Biochemist: Our target is an orphan protein from Gammaproteobacteria, perhaps only one domain of it, and the binder is an antibody Fv, a heavy and a light variable domain.
Target sequence: MSLGIVSLLFYSQVSLAAVQDEINHLLGFVASTHCQYERNGEYHLGPKALAHIEKKYAYYKKEIKTAEDFIALSATKSSMSGREYLVHCPNQTVIPSKTWLLMELKAFRSLKAAQ
Starting heavy and light chains: VH: EVQLVQSGAEVKKPGASVKVSCKASGYGATINEVYWVRQAPGQGLEWIGEIDDLDDYINFNEKFKSRATLTVDTSTSTAYLELSSLRSEDTAVYYCARQKKTSYWGQGTLVTVSS VL: DIQMTQSPSSLSASVGDRVTITCKASQNVKKYLAWFQQKPGKAPKGLIYSATKLFSGVPSRFSGSGSGTDFTLTISSLQPEDFATYYCQQYSSVPDTFGQGTKVEIK

Folding the sequences together gives this model.
């Protein structure tokens, strides 16, 4: 009884912090990438890609409840052109930014679960 | 409650330029994306172009591409349409609009082009 | 460019009538269709987006249906404030294009 109550309270607090930790991790992942970030036909390095994603994050902040929301609204596609953002890593197939960040989110969650 | 407030009516001679402003007002109002539409007297609606400053994205109806400029000043929450080389057929009410969960339209700006 | 053709061009109706306006696209626009209401001397007001979804604050007597090329705006019970011109707009491909309008007048 008492253990279950404490677990529910802690779970609630950890869930809130976990979402922010996940978003912060993804932002750091973008900032440090060696890949080129393609947006509307133009290529950007990590710091410039980060600045753009942070601009969209700030714009959509009220609508973002999960890390998946953050990816969908801030780092997936141009809202007006509809073009997906693409990631060009050396010697690798071009992949959508959405796929790239969802893979990293999954890896981060697996690491946190092992702790 | 966000409102789009446009600049006042303009009278221009053929060959001149006009710059119409569209300011987002209200608490927390921001503007990063709008589209522009015009309506000649007694006529329907004609799409001019759109801008999304979050993505460095601008696109135009080809009819206007050589004469129209779209900009956004995020520090003042104001979007601008500039139309150059004006002709009498450019006489119209010019609207800015943005469509989210709520439909936002400016009140319109009458531009009259006459000799 | 995708042409949008509205029918009818105008209609007369009484308060309480059910009004139906159609919009046909020359190419598949999927669900990327909006409806607007405009009264004389005023800016357009959004009614419907994504073919079927109401903008915030729009009365439930307005509804939209269709996808692809054939779309319908329905006003289930016409009110005095609904006398206006109605436009459809496709936003599937650039340039966005509008129908020529349907004027709804009091009988």
């Amino acid at each position: 009884m008492s253990l279950g109550i404490v677990s529910l309270l802690f779970y609630s607090q950890v869930s809130l912090a976990a979402v922010q930790d996940e978003i912060n991790h993804l932002l750091g992942f973008v900032a440090s990438t060696h890949c080129q970030y393609e947006r509307n036909g133009e290529y950007h390095l990590g710091p410039k890609a980060l600045a753009h994603i942070e601009k969209k994050y700030a714009y959509y902040k009220k609508e973002i409840k999960t890390a998946e929301d953050f990816i969908a609204l801030s780092a997936t596609k141009s809202s007006m052109s509809g073009r997906e953002y693409l990631v060009h890593c050396p010697n690798q197939t071009v992949i959508p930014s959405k796929t790239w960040l969802l893979m990293e989110l999954k890896a981060f969650r697996s690491l946190k679960a092992a702790q | 409650e966000v409102q789009l407030v446009q600049s006042g009516a303009e009278v221009k001679k053929p060959g001149a330029s006009v710059k119409v402003s569209c300011k987002a007002s209200g608490y927390g109002a921001t503007i990063n994306e709008v589209y522009w539409v015009r309506q000649a007297p007694g006529q329907g609606l004609e799409w001019i172009g759109e801008i999304d400053d979050l993505d460095d994205y601008i696109n135009f109806n080809e009819k206007f591409k050589s004469r129209a400029t779209l900009t956004v000043d995020t520090s003042t929450s104001t979007a601008y349409l500039e139309l150059s080389s004006l002709r009498s057929e450019d006489t119209a009410v010019y609207y800015c609009a943005r469509q989210k969960k709520t439909s936002y339209w400016g009140q319109g700006t009458l531009v009259t082009v006459s000799s | 460019d995708i042409q949008m053709t509205q029918s009818p061009s105008s209609l007369s109706a009484s308060v309480g009538d059910r009004v139906t306006i159609t919009c046909k696209a020359s190419q598949n626009v999927k669900k990327y269709l909006a409806w607007f209401q405009q009264k004389p001397g005023k800016a357009p007001k959004g009614l419907i987006y994504s073919a079927t979804k109401l903008f915030s604050g729009v009365p439930s007597r307005f509804s939209g249906s269709g996808s692809g090329t054939d779309f319908t705006l329905t006003i289930s019970s016409l009110q005095p404030e609904d006398f206006a011109t109605y436009y459809c707009q496709q936003y599937s491909s650039v340039p966005d294009t509008f129908g020529q309008g349907t004027k709804v007048e009091i009988k």
Each chain is numbered straight through from its first residue. What does the site look like?

Structural biologist: It combines a helical face, with target His52, Lys55, Lys56, Tyr59 and Tyr60, and a loop running from target Ser78 to Tyr85. Target Arg39, Asn40 and Leu86 lie alongside. So it offers positive charge, exposed tyrosines and one greasy side chain, Met80. In the starting model, CDR-H2 does most of the work. Heavy Asp55 is its hub, pairing with target Lys56 and hydrogen bonding to His52, Ser78 and Tyr85. The structures and the outcomes are all computed; nobody has tested these effects at the bench, so treat them as model predictions.

Biochemist: The first step joins E33D in CDR-H1 to N59Q at the end of CDR-H2, both heavy. One shortens an acid, the other lengthens an amide. What happens?

Structural biologist: Predicted binding is essentially unchanged, so the template stays as it was. Heavy Glu33 rests against target Met80, and Asp33 does the same. Position 59 has no lasting contact with the target before or after. Both edits preserve the chemical character of the side chain, which probably explains the flat result.

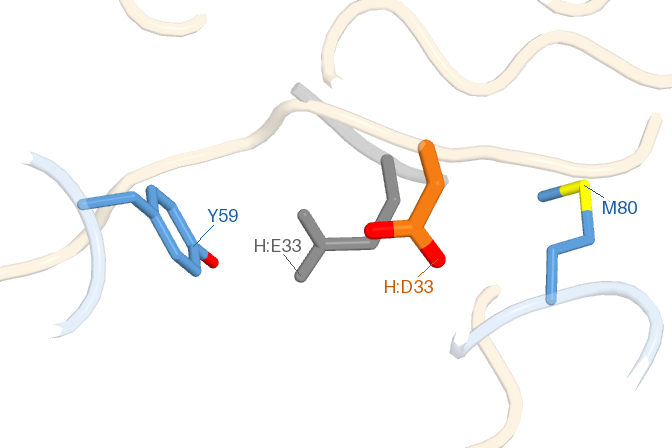
Heavy E33D, with target Tyr59 and Met80; the old side chain is gray, the new one orange and the target's residues blue. Dashes in these pictures mark polar contacts in a single prediction; a bond that most other predictions lack is treated as absent in the text.

Biochemist: Next, heavy N32P + Y57S. The first puts a proline in CDR-H1, and the second trades a large aromatic in CDR-H2 for a small hydroxyl.

Structural biologist: Again there is no meaningful difference in the modelled interaction, and the template is kept. Pro32 still lies against target Tyr59, as Asn32 did. Tyr57 had covered target Asn40, Met80 and Ser81, whereas Ser57 only grazes Asn40. Meanwhile heavy Asp55 gains a hydrogen bond to Asn40 and packing against target Arg39 and Tyr85. Those gains may offset the lost aromatic surface.

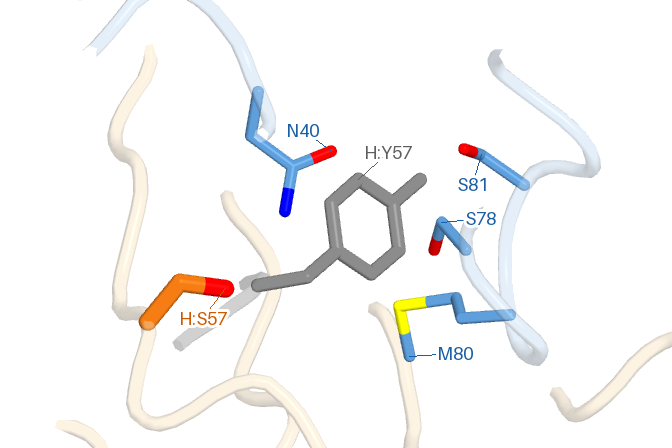
Heavy Y57S, with target Asn40, Ser78, Met80 and Ser81.

Biochemist: The following step is heavy E33D + Y57N. Position 57 now receives an amide.

Structural biologist: This pair is predicted to bind far better, and both edits enter the template. Asp33 keeps the contact with target Met80. Asn57 gives up Met80 and Ser81 but stays packed against target Asn40. Around it, heavy Glu50 forms a salt bridge with target Arg83, heavy Leu54 reaches Tyr60, and heavy Asp55 hydrogen bonds to Asn40. The packing of heavy Asn32 on Tyr59 is lost. The new charge pair is a plausible source of the gain. E33D made no difference in its earlier pairing, which points towards Y57N, but neither edit has been tried alone.

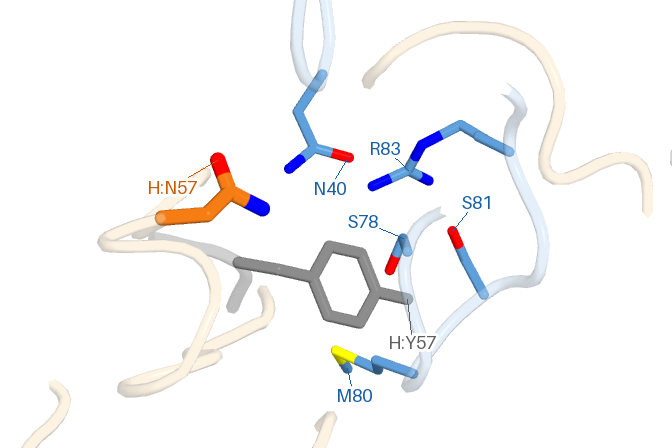
Heavy Y57N, with target Asn40, Ser78, Met80, Ser81 and Arg83.

Biochemist: Now heavy T30I + L54Y, a greasier residue in CDR-H1 and an aromatic at the tip of CDR-H2.

Structural biologist: Predicted binding is far weaker, so neither edit is kept. In the template, Leu54 nestles against target Lys56, Tyr59 and Tyr60, while Thr30 lightly touches Tyr59. With the pair in place, the model no longer settles on a reliable arrangement, so the new contacts can't be read. Tyrosine is bulkier than leucine and may not fit the same space, though the two edits can't be separated.

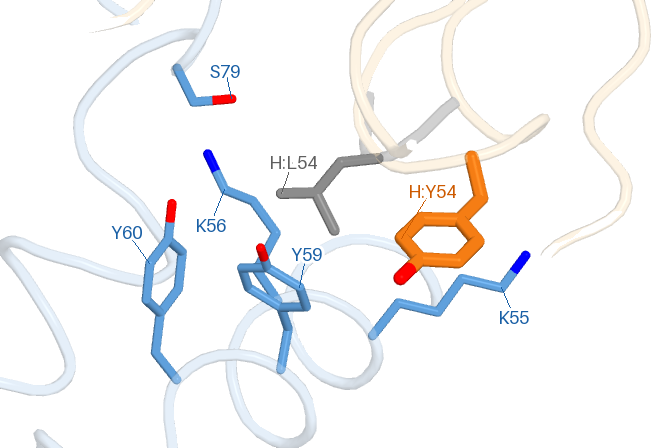
Heavy L54Y, with target Lys55, Lys56, Tyr59, Tyr60 and Ser79.

Biochemist: Over to CDR-L3: light Y91E + S92P. That is an acid for an aromatic, beside a new proline.

Structural biologist: The modelled interaction becomes much weaker, and the template stands. Light Tyr91 packs on target Ser81, and its backbone hydrogen bonds to Arg83; Glu91 has no steady contact at all. Light Ser92, which had touched Arg83 slightly, also loses its partner. The heavy chain suffers too, as Glu50 loses its salt bridge with Arg83 and Leu54 lets go of Lys56 and Tyr60. A few new heavy-chain contacts don't make up for this. Losing the aromatic surface is a likely factor, but the proline may share the blame.

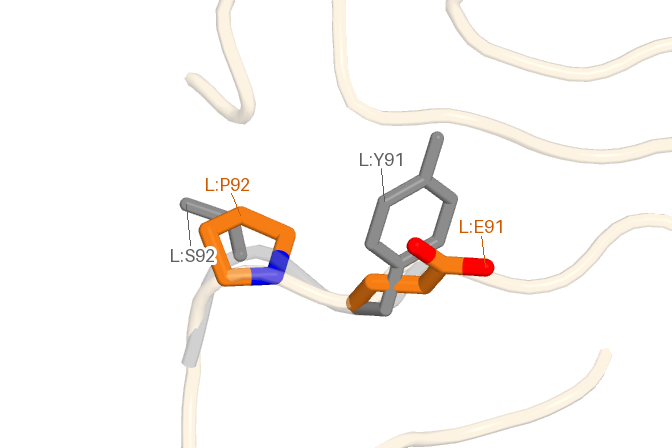
Light Y91E + S92P, with the old binder laid onto the new pose; no target residue is close enough to be drawn.

Biochemist: Then heavy V34F + E50Y, which brings two aromatics into neighbouring parts of CDR-H1 and CDR-H2.

Structural biologist: It is predicted to bind far worse, and the template doesn't change. Glu50 packs on target Met80 and pairs with Arg83, while Val34 makes only a light contact with Met80. The edited complex has no dependable pose to compare. Tyrosine can't supply the negative charge that Arg83 had been paired with, which is one probable cost; V34F could be another.

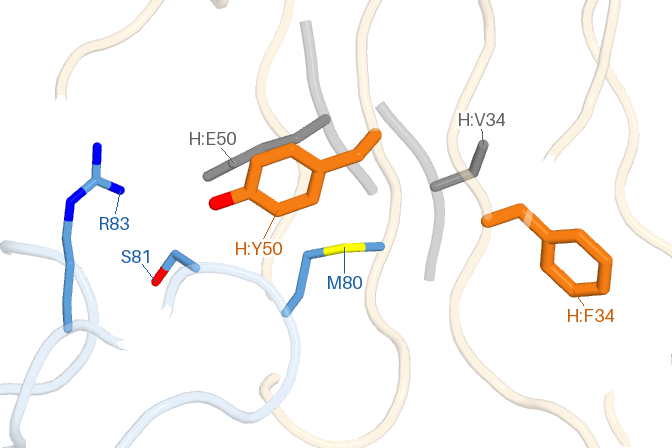
Heavy V34F + E50Y, with target Met80, Ser81 and Arg83.

Biochemist: The next step spans both chains: heavy L54T in CDR-H2 with light Y32W in CDR-L1.

Structural biologist: Predicted binding drops sharply, so both edits are set aside. Heavy Leu54 had its packing on target Lys56, Tyr59 and Tyr60. Light Tyr32 packs on target Arg83, and its side chain hydrogen bonds to the backbone of Glu84. Once more the edited model gives no trustworthy placement. Threonine is smaller and more polar than leucine, so weaker packing is a fair guess, but Y32W could matter just as much.

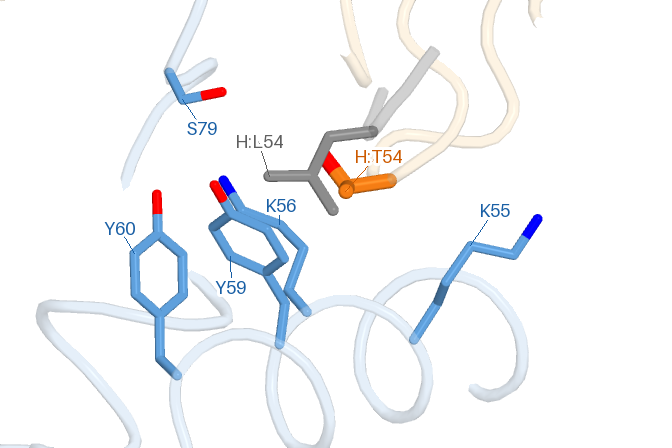
Heavy L54T, with target Lys55, Lys56, Tyr59, Tyr60 and Ser79.

Biochemist: A single edit now, heavy D53W in CDR-H2. It removes a charge and adds a large aromatic.

Structural biologist: The modelled interaction gets stronger, and D53W joins the template. Asp53 met the target only through its backbone, hydrogen bonded to Lys55. Trp53 retains that bond and adds side-chain packing on target Lys55 and Tyr59. The broad aromatic surface probably accounts for the gain, and since this edit came alone, the credit is its own.

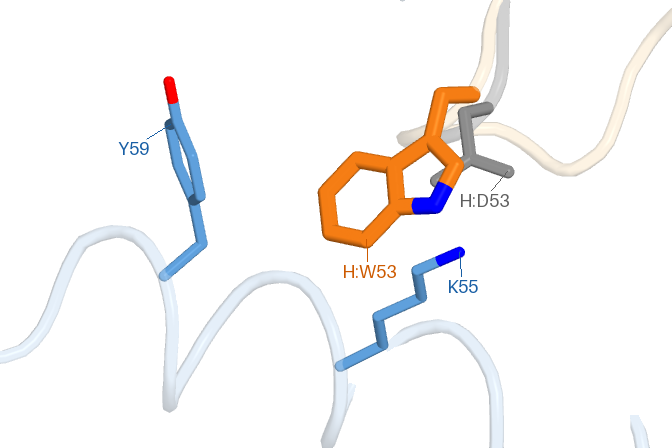
Heavy D53W, with target Lys55 and Tyr59.

Biochemist: N59Q returns, this time with Q99M in CDR-H3. Both are heavy.

Structural biologist: This version is predicted to bind better, and both edits are carried forward. Gln59 now has a partner, its side chain hydrogen bonding to the backbone of target Asn40, where Asn59 had nothing steady. Met99 touches target Met80 only lightly, just as Gln99 did. The extra reach of glutamine may help, but the contacts can't rule out a contribution from Q99M. N59Q brought no benefit in its first pairing, so its value may depend on the surrounding template.

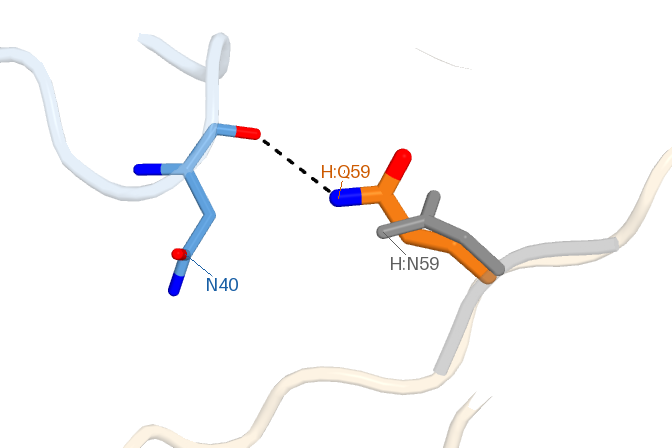
Heavy N59Q, with target Asn40.

Biochemist: Next comes heavy I31F + N57S, an aromatic in CDR-H1 and serine at position 57 again.

Structural biologist: Predicted binding is weaker, and the template keeps Ile31 and Asn57. Residue 31 has no steady target contact in either form. Asn57 packs on target Asn40, while Ser57 scarcely reaches it. Heavy Lys100 also loses its hydrogen bond to the backbone of target Ser79, though heavy Asp52 gains one to Ser78. Serine's smaller size fits the thinner contact, but I31F can't be excluded as a cause.

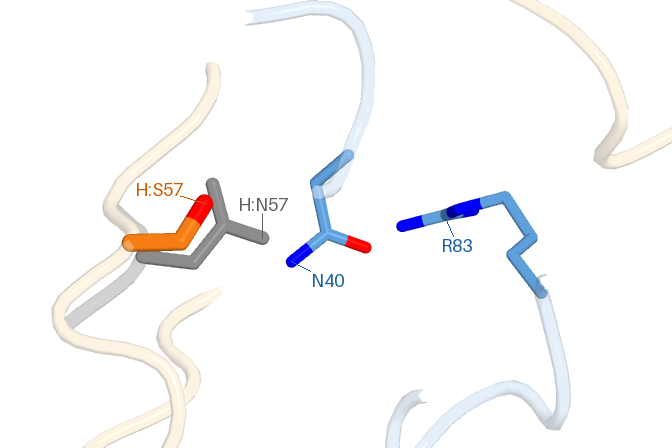
Heavy N57S, with target Asn40 and Arg83.

Biochemist: Light Y32N is the next step, alone, in CDR-L1.

Structural biologist: The modelled interaction is far weaker, so Tyr32 stays. Its packing on target Arg83 and its hydrogen bond to the Glu84 backbone both vanish, and Asn32 finds no steady replacement. The binder also shifts on the target: heavy Glu50 loses Arg83, Trp53 loses Tyr59, and Gln59 loses Asn40. Asparagine is polar but lacks the aromatic ring, and that missing surface is the likely problem.

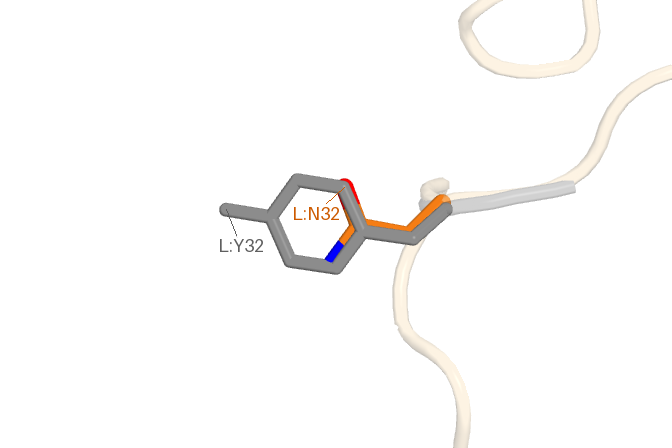
Light Y32N, with the old binder laid onto the new pose; no target residue is close enough to be drawn.

Biochemist: Back to CDR-L3 with light Y91H + V94S.

Structural biologist: Predicted binding holds level, and the template is left alone. His91 keeps the packing on target Ser81 and the backbone hydrogen bond to Arg83, and its side chain adds a hydrogen bond to the Ser81 backbone. Position 94 has no steady contact either way. Histidine is also an aromatic ring, which may be why it substitutes without loss.

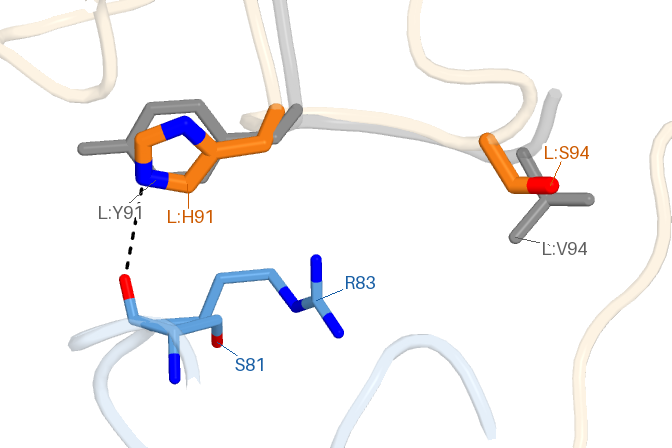
Light Y91H + V94S, with target Ser81 and Arg83.

Biochemist: Now heavy D33E + D56S. Position 33 goes back to the longer acid, and position 56 loses its charge.

Structural biologist: The result is predicted to bind far worse, so the two aspartates remain. Glu33 still packs on target Met80. Asp56 forms a salt bridge with target Lys55 in the template, and Ser56 manages only a hydrogen bond. Heavy Lys100 loses the Ser79 backbone as well. Removing a negative charge opposite a lysine is a sensible explanation, though D33E may add to the damage.

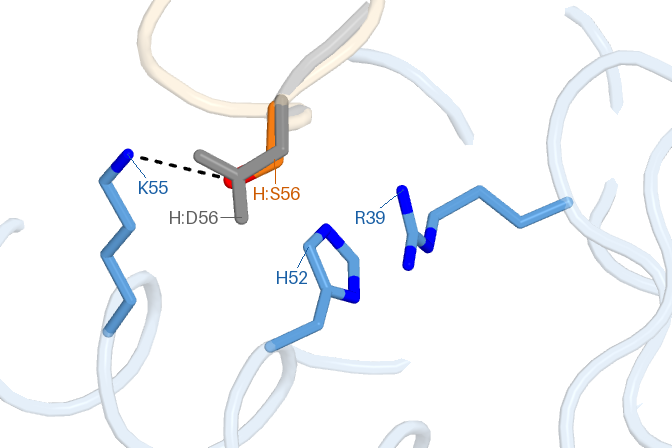
Heavy D56S, with target Arg39, His52 and Lys55.

Biochemist: Heavy I51K + L54G follows, a new positive charge and a glycine, both in CDR-H2.

Structural biologist: Predicted binding is much weaker, and the template is retained. Ile51 had a slight contact with target Met80, and Leu54 its packing on Lys56, Tyr59 and Tyr60. The edited pose is too uncertain to show what replaces them. Glycine has no side chain to pack with, which probably hurts, and the added lysine may hurt too.

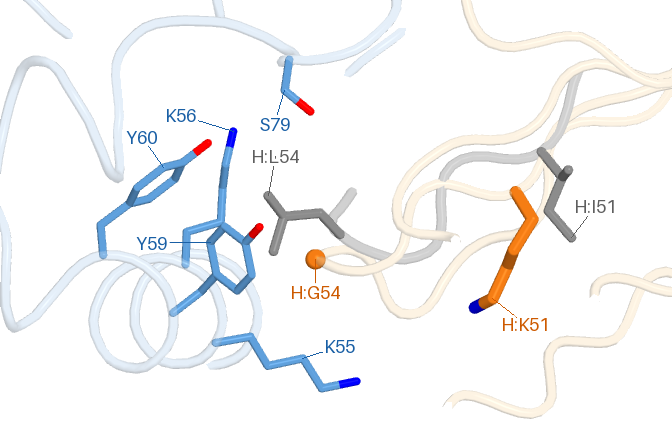
Heavy I51K + L54G, with target Lys55, Lys56, Tyr59, Tyr60 and Ser79.

Biochemist: What about heavy Y35H, by itself in CDR-H1?

Structural biologist: It is predicted to bind worse, so Tyr35 is kept. His35 still packs on target Met80, yet two contacts elsewhere disappear: heavy Lys100 to the Ser79 backbone, and the salt bridge from light Lys31 to target Glu84. Histidine is smaller and more polar, perhaps a poorer neighbour for methionine. The contacts don't show why the distant ones are lost.

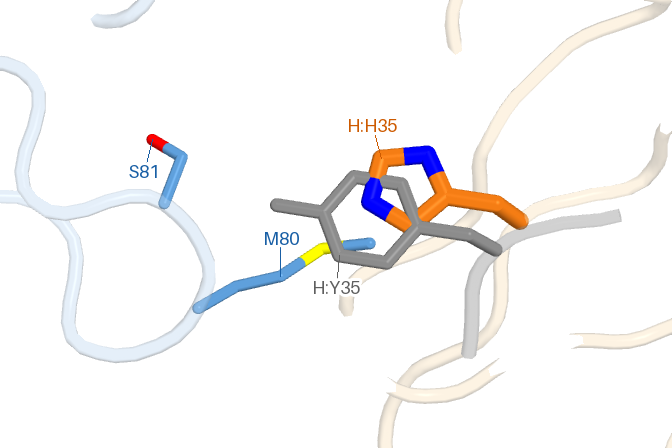
Heavy Y35H, with target Met80 and Ser81.

Biochemist: And heavy V34Y, also alone, next door?

Structural biologist: The modelled interaction weakens, and Val34 remains in the template. The light touch on target Met80 is the same with either residue. What goes missing is the hydrogen bond from heavy Asn32 to target Tyr59 and the one from Lys100 to the Ser79 backbone. The bulk of tyrosine may disturb its surroundings.

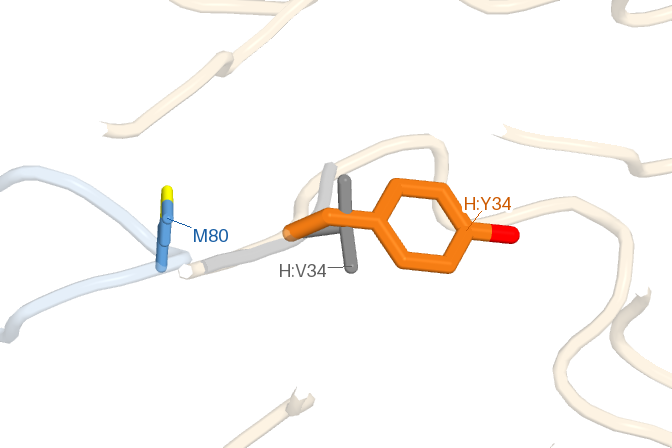
Heavy V34Y, with target Met80.

Biochemist: Then heavy D33W + light Y91W, one tryptophan in each chain.

Structural biologist: Predicted binding is far weaker, and the template is unchanged. On contacts alone that is surprising. Trp33 packs on target Ser79 as well as Met80, and Trp91 adds packing on Arg83 and a hydrogen bond to the Ser81 backbone. Light Asp96 even gains a salt bridge with Arg83. The listed loss is heavy Lys100's bond to the Ser79 backbone, which hardly seems enough, so the contacts leave this result unexplained.

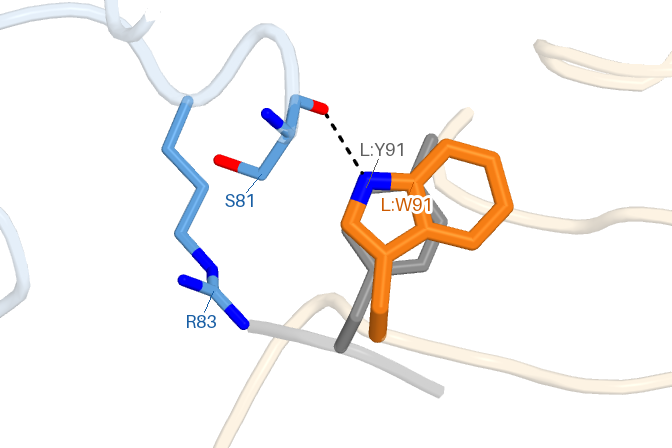
Light Y91W, with target Ser81 and Arg83.

Biochemist: So where does the template end up?

Structural biologist: The overall best carries five heavy-chain edits, E33D + D53W + Y57N + N59Q + Q99M, on an unchanged light chain. It is predicted to bind far better than the starting design.
Best design, heavy and light chains: VH: EVQLVQSGAEVKKPGASVKVSCKASGYGATINDVYWVRQAPGQGLEWIGEIDWLDDNIQFNEKFKSRATLTVDTSTSTAYLELSSLRSEDTAVYYCARMKKTSYWGQGTLVTVSS VL: DIQMTQSPSSLSASVGDRVTITCKASQNVKKYLAWFQQKPGKAPKGLIYSATKLFSGVPSRFSGSGSGTDFTLTISSLQPEDFATYYCQQYSSVPDTFGQGTKVEIK

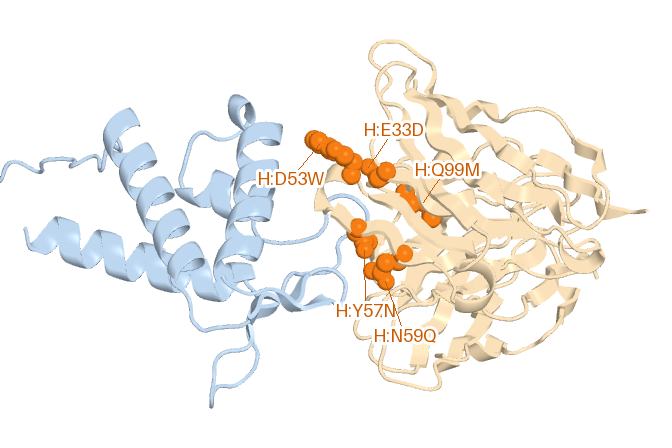
The whole final complex, target pale blue and binder pale orange, with the side chains that differ from the start as orange spheres.

Biochemist: What does this target want from a binder?

Structural biologist: The predictions favor negative charge facing its basic residues. Heavy Asp55 sits opposite Lys56, Asp56 opposite Lys55 and Glu50 opposite Arg83. Asp55 was never varied, and the losses at 50 and 56 came in pairs, so those lessons are reasonable rather than proven. Light Lys31 offers the reverse match, to Glu84.

The helical face favors greasy and aromatic surface. Tryptophan at heavy 53 is the clearest gain. Leucine looks best at heavy 54, since tyrosine, threonine and glycine all came with large predicted losses, though each had a partner edit.

Near Met80, keep tyrosine at heavy 35 and avoid tyrosine at heavy 34, where valine does better. Aspartate at heavy 33 belongs to the best design, but its own share is unsettled.

Beside Asn40, asparagine at heavy 57 and glutamine at heavy 59 look suitable, again with credit shared. On the light chain, keep tyrosine at 32, because asparagine alone is costly. An aromatic suits 91, where histidine is tolerated, but bigger isn't shown to be better: tryptophan appeared only in a pair that did badly.